The target is a muconolactone isomerase domain-containing protein from Portibacter, possibly a single domain of it.

Target sequence: MEDNRQYMVEFDVYYQIDGEFESKIPSQRDAISRLFAQGKLLSYSLSKERTKLWGVFLVSSESELIQLIEKLPLTRFMDYDYNELLFHNGLSLIPTMSLN

Starting minibinder sequence: GSKEFKFKIRLPEKEKNGKTAKILKILGEVLQSMAPNVDEFESEEEKEKMFEKILKKALKVLKEKGINLSEKEREEVKEKLATLFRSFIAAAEI

Modelled complex:
Amino acid sequence: MEDNRQYMVEFDVYYQIDGEFESKIPSQRDAISRLFAQGKLLSYSLSKERTKLWGVFLVSSESELIQLIEKLPLTRFMDYDYNELLFHNGLSLIPTMSLN
Amino acid sequence: GSKEFKFKIRLPEKEKNGKTAKILKILGEVLQSMAPNVDEFESEEEKEKMFEKILKKALKVLKEKGINLSEKEREEVKEKLATLFRSFIAAAEI
């Protein structure tokens, strides 16, 4: 299936008093890196107060979106909602100049 | 609209309405009020100084609200706040 559906996902982060959140951060970073490498994640942002996390996902279906979110190690400490996007534009840092 | 509290801590169900719940809400409020300054400190010594400021403020607010702590409870507050502080700092790496 082609990946042509974009979703903005908003997570609300809940901190724990037992340290389990902190212990899963390395596996979360690994999972996020894999999503970027697969082209499934286009952006990933954390609010300054570290209570809101946003991701723009590129997937083939809503079902795939949910599967990817639920596989993230830290989702169990979060509530989330999502909206399908009409478009998502970002700043390109890759030079477009041709050297013919 | 009105916003209650941005820094979120998940409480065990048995503690939602007790003294511990009141303490944790105050710890979260104090941590959030001082959190914007955490990114200005990059050494372990500076982070420890910031934690001590946060702890001192939290204990002061607890006393002002009439919440008296035993010596044991004071150590528990320090440990809980330290966990929240570490998690807040570490969250920058998610």

Every structure and outcome here is computed rather than measured, with each effect inferred by comparing predicted interfaces.

In comparison to the starting design, our first incumbent, the binder carrying p.Leu24Met shows no change in predicted affinity. Leu24, in the binder's first helix, packs against target Ile17, whereas methionine only grazes it. Binder Leu11 and Pro12 now reach Ile17, which may compensate. Binder Asp39 loses its salt bridges to target Lys48 and Arg50 at no evident net cost. The incumbent stays.

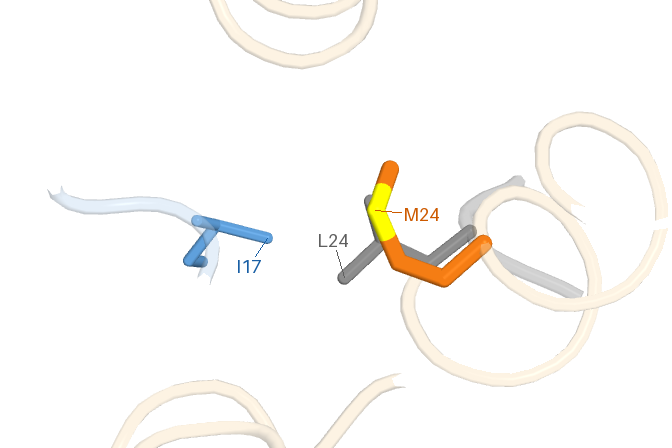
The p.Leu24Met substitution beside target Ile17, with the old side chain in gray, the new one in orange and the target in blue. Each close-up shows one of several predicted models, with close polar atoms joined by dashes; some don't hold up in repeat predictions, and the text doesn't count them.

In the p.Ile94Asp variant, predicted recognition of the target is far poorer. Ile94, the binder's last residue, nestles among target Ile25, Leu46, Leu53 and Leu74, with a backbone hydrogen bond to Tyr44. With aspartate, the binder cannot be placed reliably. The likely reason is the cost of pulling a charged group out of water and into hydrophobic surroundings. Ile94 is retained.

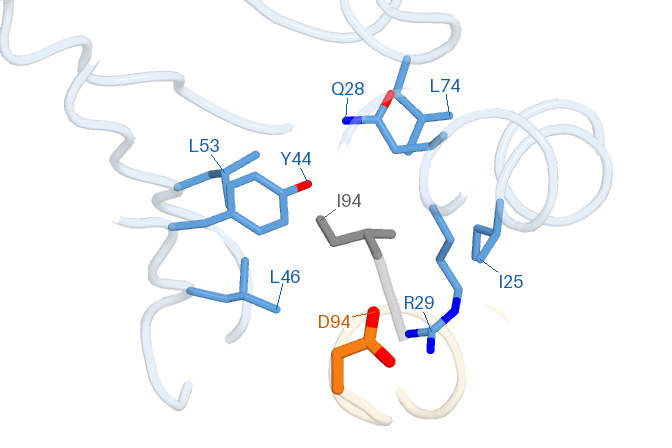
The p.Ile94Asp variant laid onto the incumbent's pose, near target Ile25, Tyr44, Leu46, Leu53 and Leu74.

With p.Asn37Asp, modelled binding comes out about equal to the incumbent's. Neither side chain at this binder loop position makes a persistent contact with the target, so the added charge apparently has little to attract or repel. The substitution is not adopted.

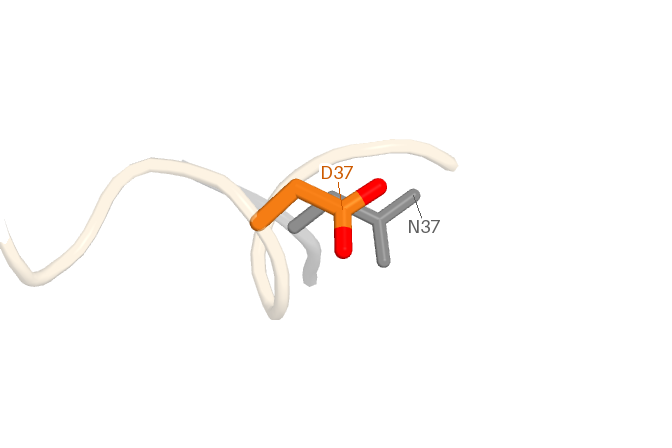
The p.Asn37Asp substitution, with no target residue close enough to be drawn.

For the p.Phe88Gln variant, the predicted strength of binding shrinks. Phe88, in the binder's third helix, lies against target Glu49 and Arg50 and hydrogen-bonds to Arg50 through its backbone. The glutamine variant has no well-defined binding position. Charged residues such as these have hydrocarbon stretches that an aromatic ring can cover, and a polar amide probably does this poorly. Phe88 stays.

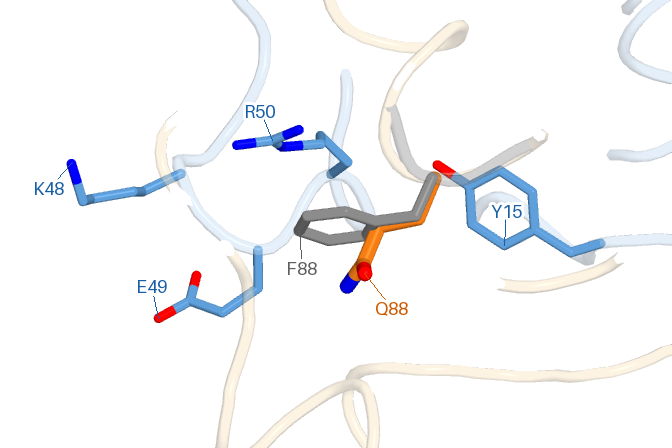
The p.Phe88Gln substitution near target Tyr15, Lys48, Glu49 and Arg50.

Compared with the incumbent, the binder carrying p.Thr83Val and p.Glu93Asn shows essentially the same predicted affinity. Both sites are in the binder's third helix. Valine has much the same shape as threonine and preserves the packing on target Ile17. Asn93 keeps the hydrogen bond to target Arg29, which uses the binder's backbone and so need not depend on glutamate's charge. Neither change is kept.

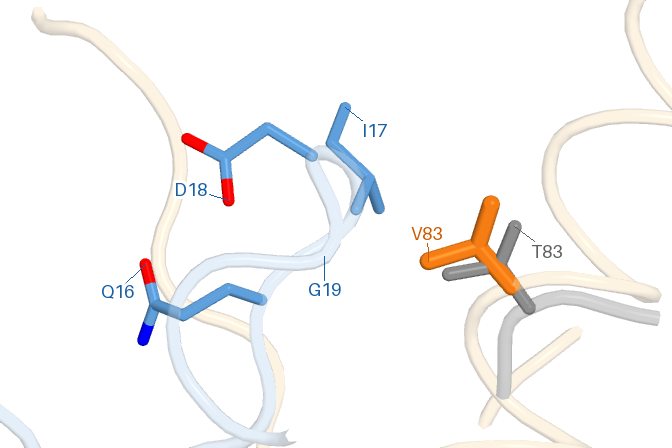
The p.Thr83Val substitution beside target Gln16, Ile17, Asp18 and Gly19.

In the variant combining p.Glu93Asn and p.Ile94Ala, predicted recognition is intact. Binder Asn93 again holds its backbone bond to target Arg29. Ala94 only brushes the pocket that isoleucine occupied, including target Ile25, Tyr44 and Leu74, while binder Arg86 adds packing on target Glu22. Set beside the aspartate result, this suggests that avoiding negative charge in the pocket matters more than filling it. The incumbent is unchanged.

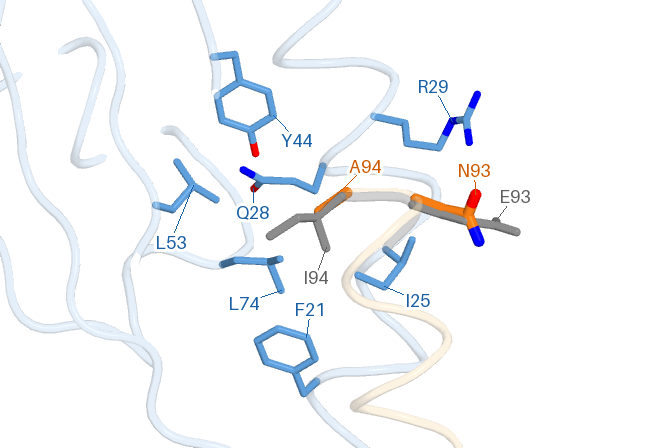
The p.Ile94Ala and p.Glu93Asn substitutions near target Ile25, Arg29, Tyr44, Leu53 and Leu74.

With p.Leu24Trp and p.Phe88Asp, predicted binding comes out weaker than for the incumbent. The original binder residues pack on target Ile17 and on Glu49 and Arg50, respectively, but the new complex is too uncertain to show what replaces those contacts. Losing the ring at 88 could suffice, as it did with glutamine, so tryptophan's effect remains unknown. Both substitutions are dropped.

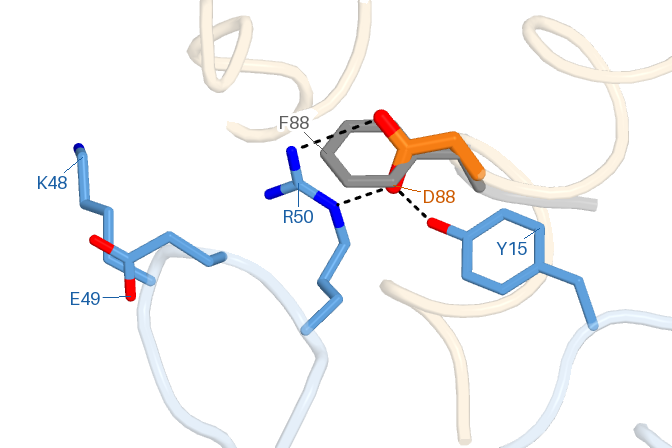
The p.Phe88Asp substitution near target Tyr15, Lys48, Glu49 and Arg50.

For the p.Leu24Phe variant, the computed strength of binding persists. Phenylalanine packs on target Ile17 as leucine does, though binder Ser87 loses its contact with target Tyr15. Position 24 seems to accept several hydrophobic shapes without rewarding extra size, and leucine remains.

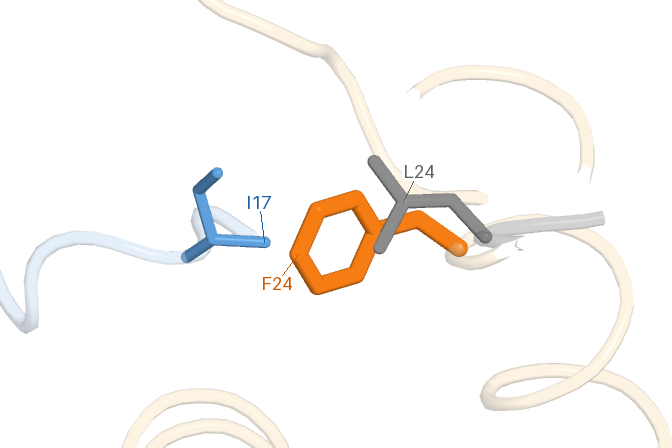
The p.Leu24Phe substitution beside target Ile17.

In comparison to the incumbent, the binder carrying p.Phe7Leu and p.Thr83Ser shows a gain in predicted affinity. Leu7, in the binder's N-terminal loop, preserves the packing on target Tyr15. Ser83 still touches target Ile17 and adds a hydrogen bond to its backbone. Nearby, binder Ser87 gains a hydrogen bond to target Glu22 and binder Ala90 packs on the same residue, while the Asp39 salt bridges disappear. Removing threonine's methyl may let the helix settle better, but neither substitution is tested alone. Both enter the new incumbent.

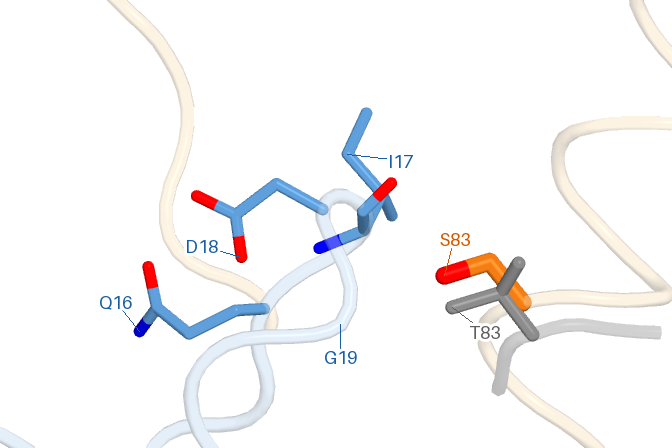
The p.Thr83Ser substitution beside target Gln16, Ile17, Asp18 and Gly19.

In the variant with p.Ser87Asn and p.Ala90Leu, predicted recognition is poorer. Binder Ser87 packs on target Tyr15 and hydrogen-bonds to Glu22. Asparagine instead bonds to the backbone of target Gln16 and Asp18 and touches Phe21. Binder Leu90 rests on Glu22, as alanine does. The contacts alone do not explain the loss, although two larger side chains may crowd this face of the helix. Neither is retained.

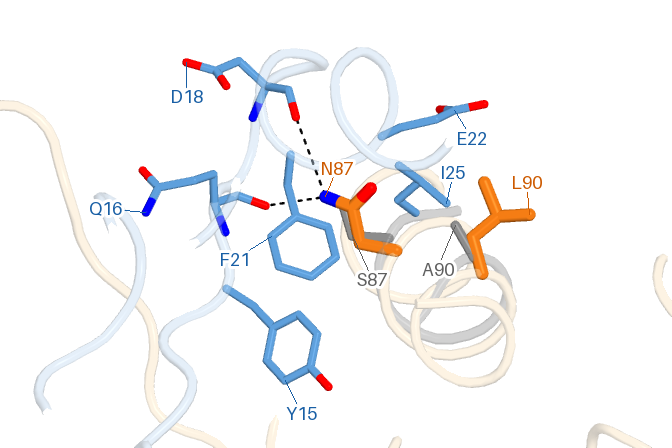
The p.Ser87Asn and p.Ala90Leu substitutions near target Tyr15, Gln16, Asp18, Phe21 and Glu22.

With p.Ser83Asn and p.Phe88Asn, modelled binding comes out weaker than for the incumbent. Binder Asn83 keeps both the hydrogen bond and the packing with target Ile17, and also reaches Asp18. Binder Asn88 keeps its backbone bond to target Arg50 but no longer packs on it, and binder Phe5 loses contact with target Glu49. Given the earlier polar replacements, the missing ring is the likelier cause, though Asn83 may contribute. The incumbent stands.

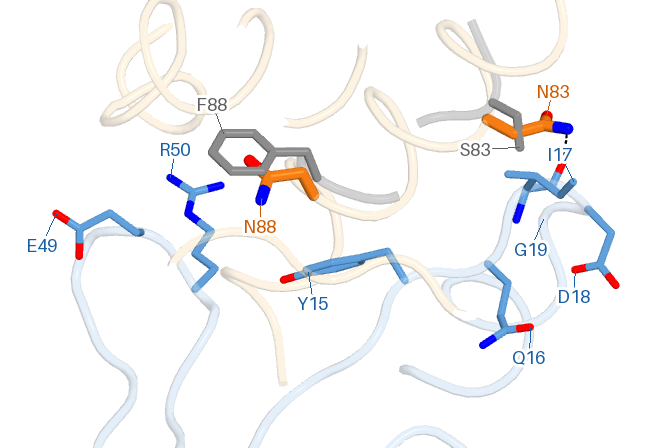
The p.Ser83Asn and p.Phe88Asn substitutions near target Ile17, Asp18, Glu49 and Arg50.

For the variant with p.Ser87Tyr and p.Glu93Trp, the predicted strength of binding shrinks sharply. In the incumbent, binder Ser87 sits against target Tyr15 and Glu22, and the backbone of binder Glu93 bonds to target Arg29. With large rings at both sites, no dependable arrangement of the complex emerges. Tyrosine may be too bulky for serine's place, but the two effects cannot be separated. The pair is discarded.

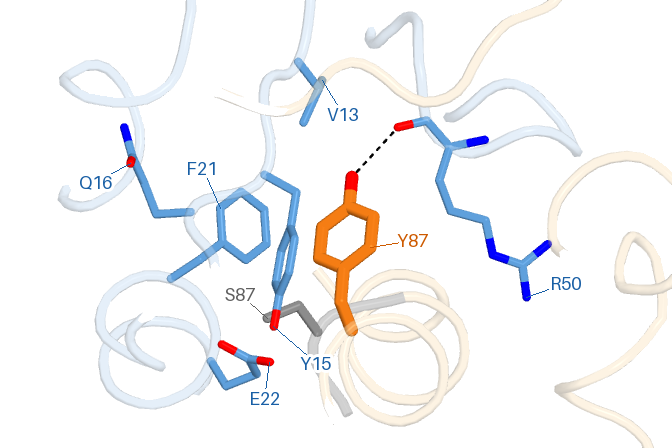
The p.Ser87Tyr substitution near target Tyr15, Phe21, Glu22 and Arg50.

Relative to the incumbent, the binder carrying p.Asn37Leu and p.Arg86Gln shows a loss of predicted affinity. In this incumbent, binder Asn37 hydrogen-bonds to target Arg50, which a leucine side chain cannot do. Binder Arg86, on the third helix, forms a salt bridge with target Glu22, whereas neutral glutamine hardly reaches it. Either missing polar interaction could explain the decline, so neither substitution takes the blame alone. Both original residues stay.

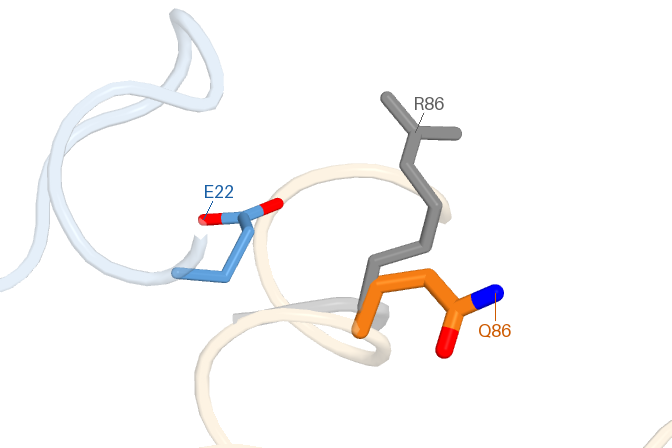
The p.Arg86Gln substitution beside target Glu22.

In the variant with p.Arg10Leu and p.Leu24Val, predicted recognition is preserved. Like arginine, binder Leu10 packs on target Tyr14 and pairs backbone to backbone with Tyr15, and it also touches Gln16. The shorter Val24 makes only glancing contact with target Ile17. The loop's grip at position 10 thus appears to rest on backbone pairing and packing more than on positive charge. The incumbent remains.

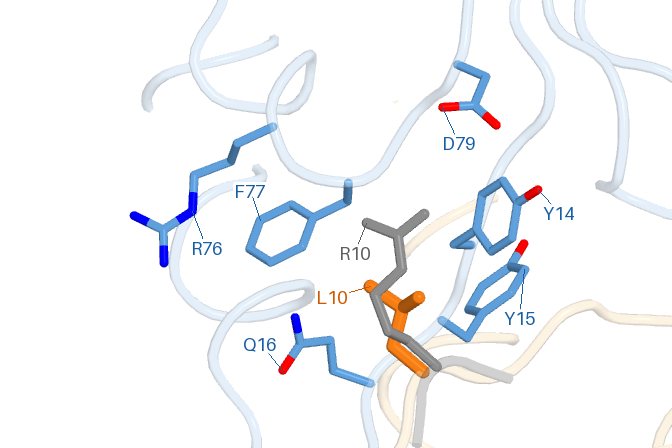
The p.Arg10Leu substitution near target Tyr14, Tyr15, Gln16 and Asp79.

With p.Arg10Lys and p.Leu84Met, predicted binding comes out far weaker than for the incumbent. Binder Arg10 lies along target Tyr14 and Tyr15, and binder Leu84 packs on target Ile17 from the third helix. Both changes look conservative, yet the variant's position on the target is unresolved, leaving no contacts to explain the result. Because position 10 tolerated leucine, suspicion leans toward Met84, though lysine is not cleared. Neither is adopted.

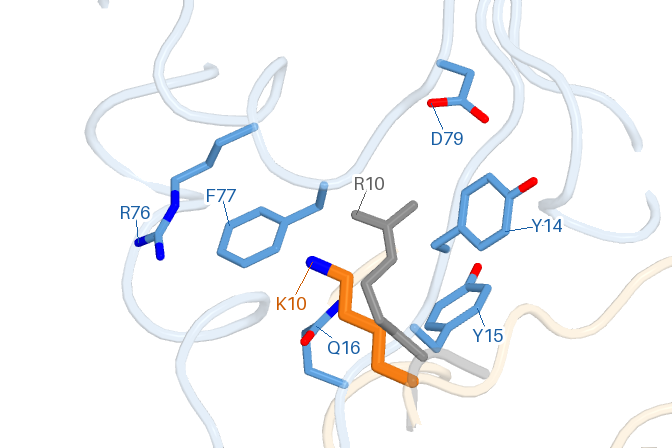
The p.Arg10Lys substitution, with the variant laid onto the incumbent's pose, near target Tyr14, Tyr15, Gln16 and Asp79.

For the variant with p.Glu29Asp and p.Glu93His, the predicted strength of binding grows. Binder position 29, in the first helix, has no lasting target contact with either residue. Binder His93 makes the same backbone bond to target Arg29 as glutamate. Elsewhere, binder Phe5 gains a backbone hydrogen bond to target Thr51, and Arg86 packs on target Glu22 as Ser87 loses its bond there. These small shifts do not clearly explain the gain or assign it to either substitution. Both are carried forward.

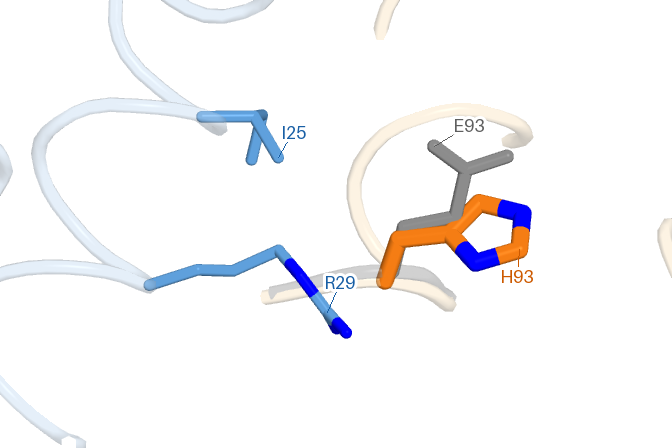
The p.Glu93His substitution near target Ile25 and Arg29.

In comparison to this new incumbent, the binder carrying p.Pro36Ile shows a large gain in predicted affinity. Pro36, in the loop after the binder's first helix, contributes only a backbone hydrogen bond to target Arg50. Isoleucine keeps it and adds packing on target Lys48 and Glu49. Binder Asn37 now hydrogen-bonds to target Lys48, binder Glu4 forms a salt bridge with target Lys52, and binder Ile9 packs on target Tyr15. Isoleucine probably covers the hydrocarbon portions of the charged target loop, and removing proline's backbone constraint may help its neighbours settle. This variant becomes the incumbent.

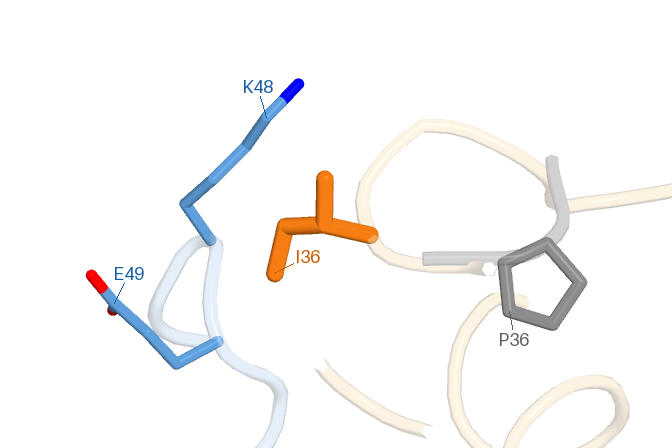
The p.Pro36Ile substitution beside target Lys48 and Glu49, with the old binder laid onto the new pose.

In the p.Ala91Ile variant, predicted recognition is about the same. Ala91, in the binder's third helix, touches target Tyr15, Phe21 and Arg50, and isoleucine extends this to Val13, Ile25 and Leu46. However, the salt bridge from binder Glu4 to target Lys52 disappears, as does the backbone bond from binder Ile94 to target Tyr44. The extra packing may be offset by these losses, and alanine is kept.

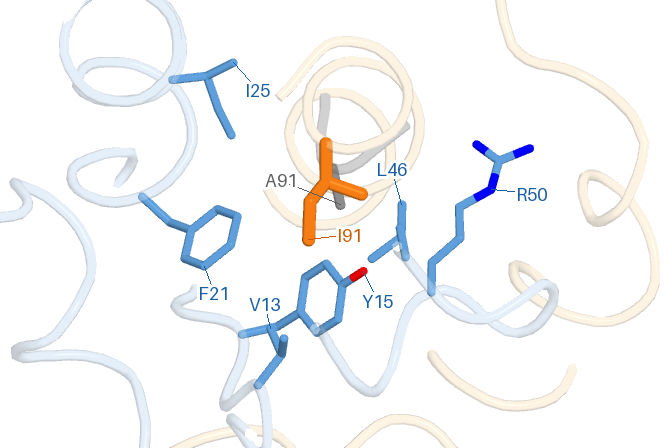
The p.Ala91Ile substitution among target Val13, Tyr15, Phe21, Ile25, Leu46 and Arg50.

The best design overall carries p.Phe7Leu, p.Glu29Asp, p.Pro36Ile, p.Thr83Ser and p.Glu93His. It has a confidently modelled interface and is predicted to bind far better than the starting design.

Final sequence: GSKEFKLKIRLPEKEKNGKTAKILKILGDVLQSMAINVDEFESEEEKEKMFEKILKKALKVLKEKGINLSEKEREEVKEKLASLFRSFIAAAHI

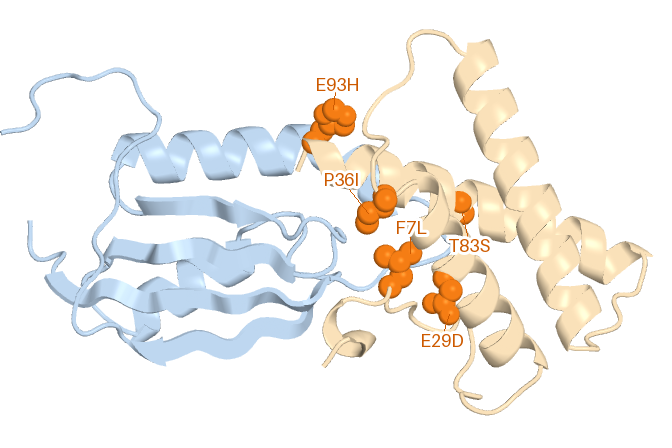
The whole final complex, with the target in pale blue, the binder in pale orange and the side chains that differ from the start as orange spheres.

Against this target, the predictions favor hydrophobic cover for the charged loop from Lys48 to Arg50, supplied by isoleucine at binder position 36 and phenylalanine at 88. They also favor a binder N-terminal loop that packs along target Tyr14 and Tyr15, pairing with the Tyr15 backbone through positions 8 and 10. Around target Ile17, the preferred binder has serine at 83 and leucine at 84, and opposite target Glu22 it has arginine at 86 and small residues at 87 and 90, although these preferences all come from paired substitutions. Binder position 94 suits a nonpolar residue, which can be small, and positions 24 and 91 accept more than one hydrophobic size. Position 93 bonds through its backbone, with histidine in the best design.

The predictions argue most directly against negative charge at 94 and a polar replacement for the ring at 88. They also advise caution with the combinations that fared worst, namely large aromatics at both 87 and 93, and lysine at 10 together with methionine at 84.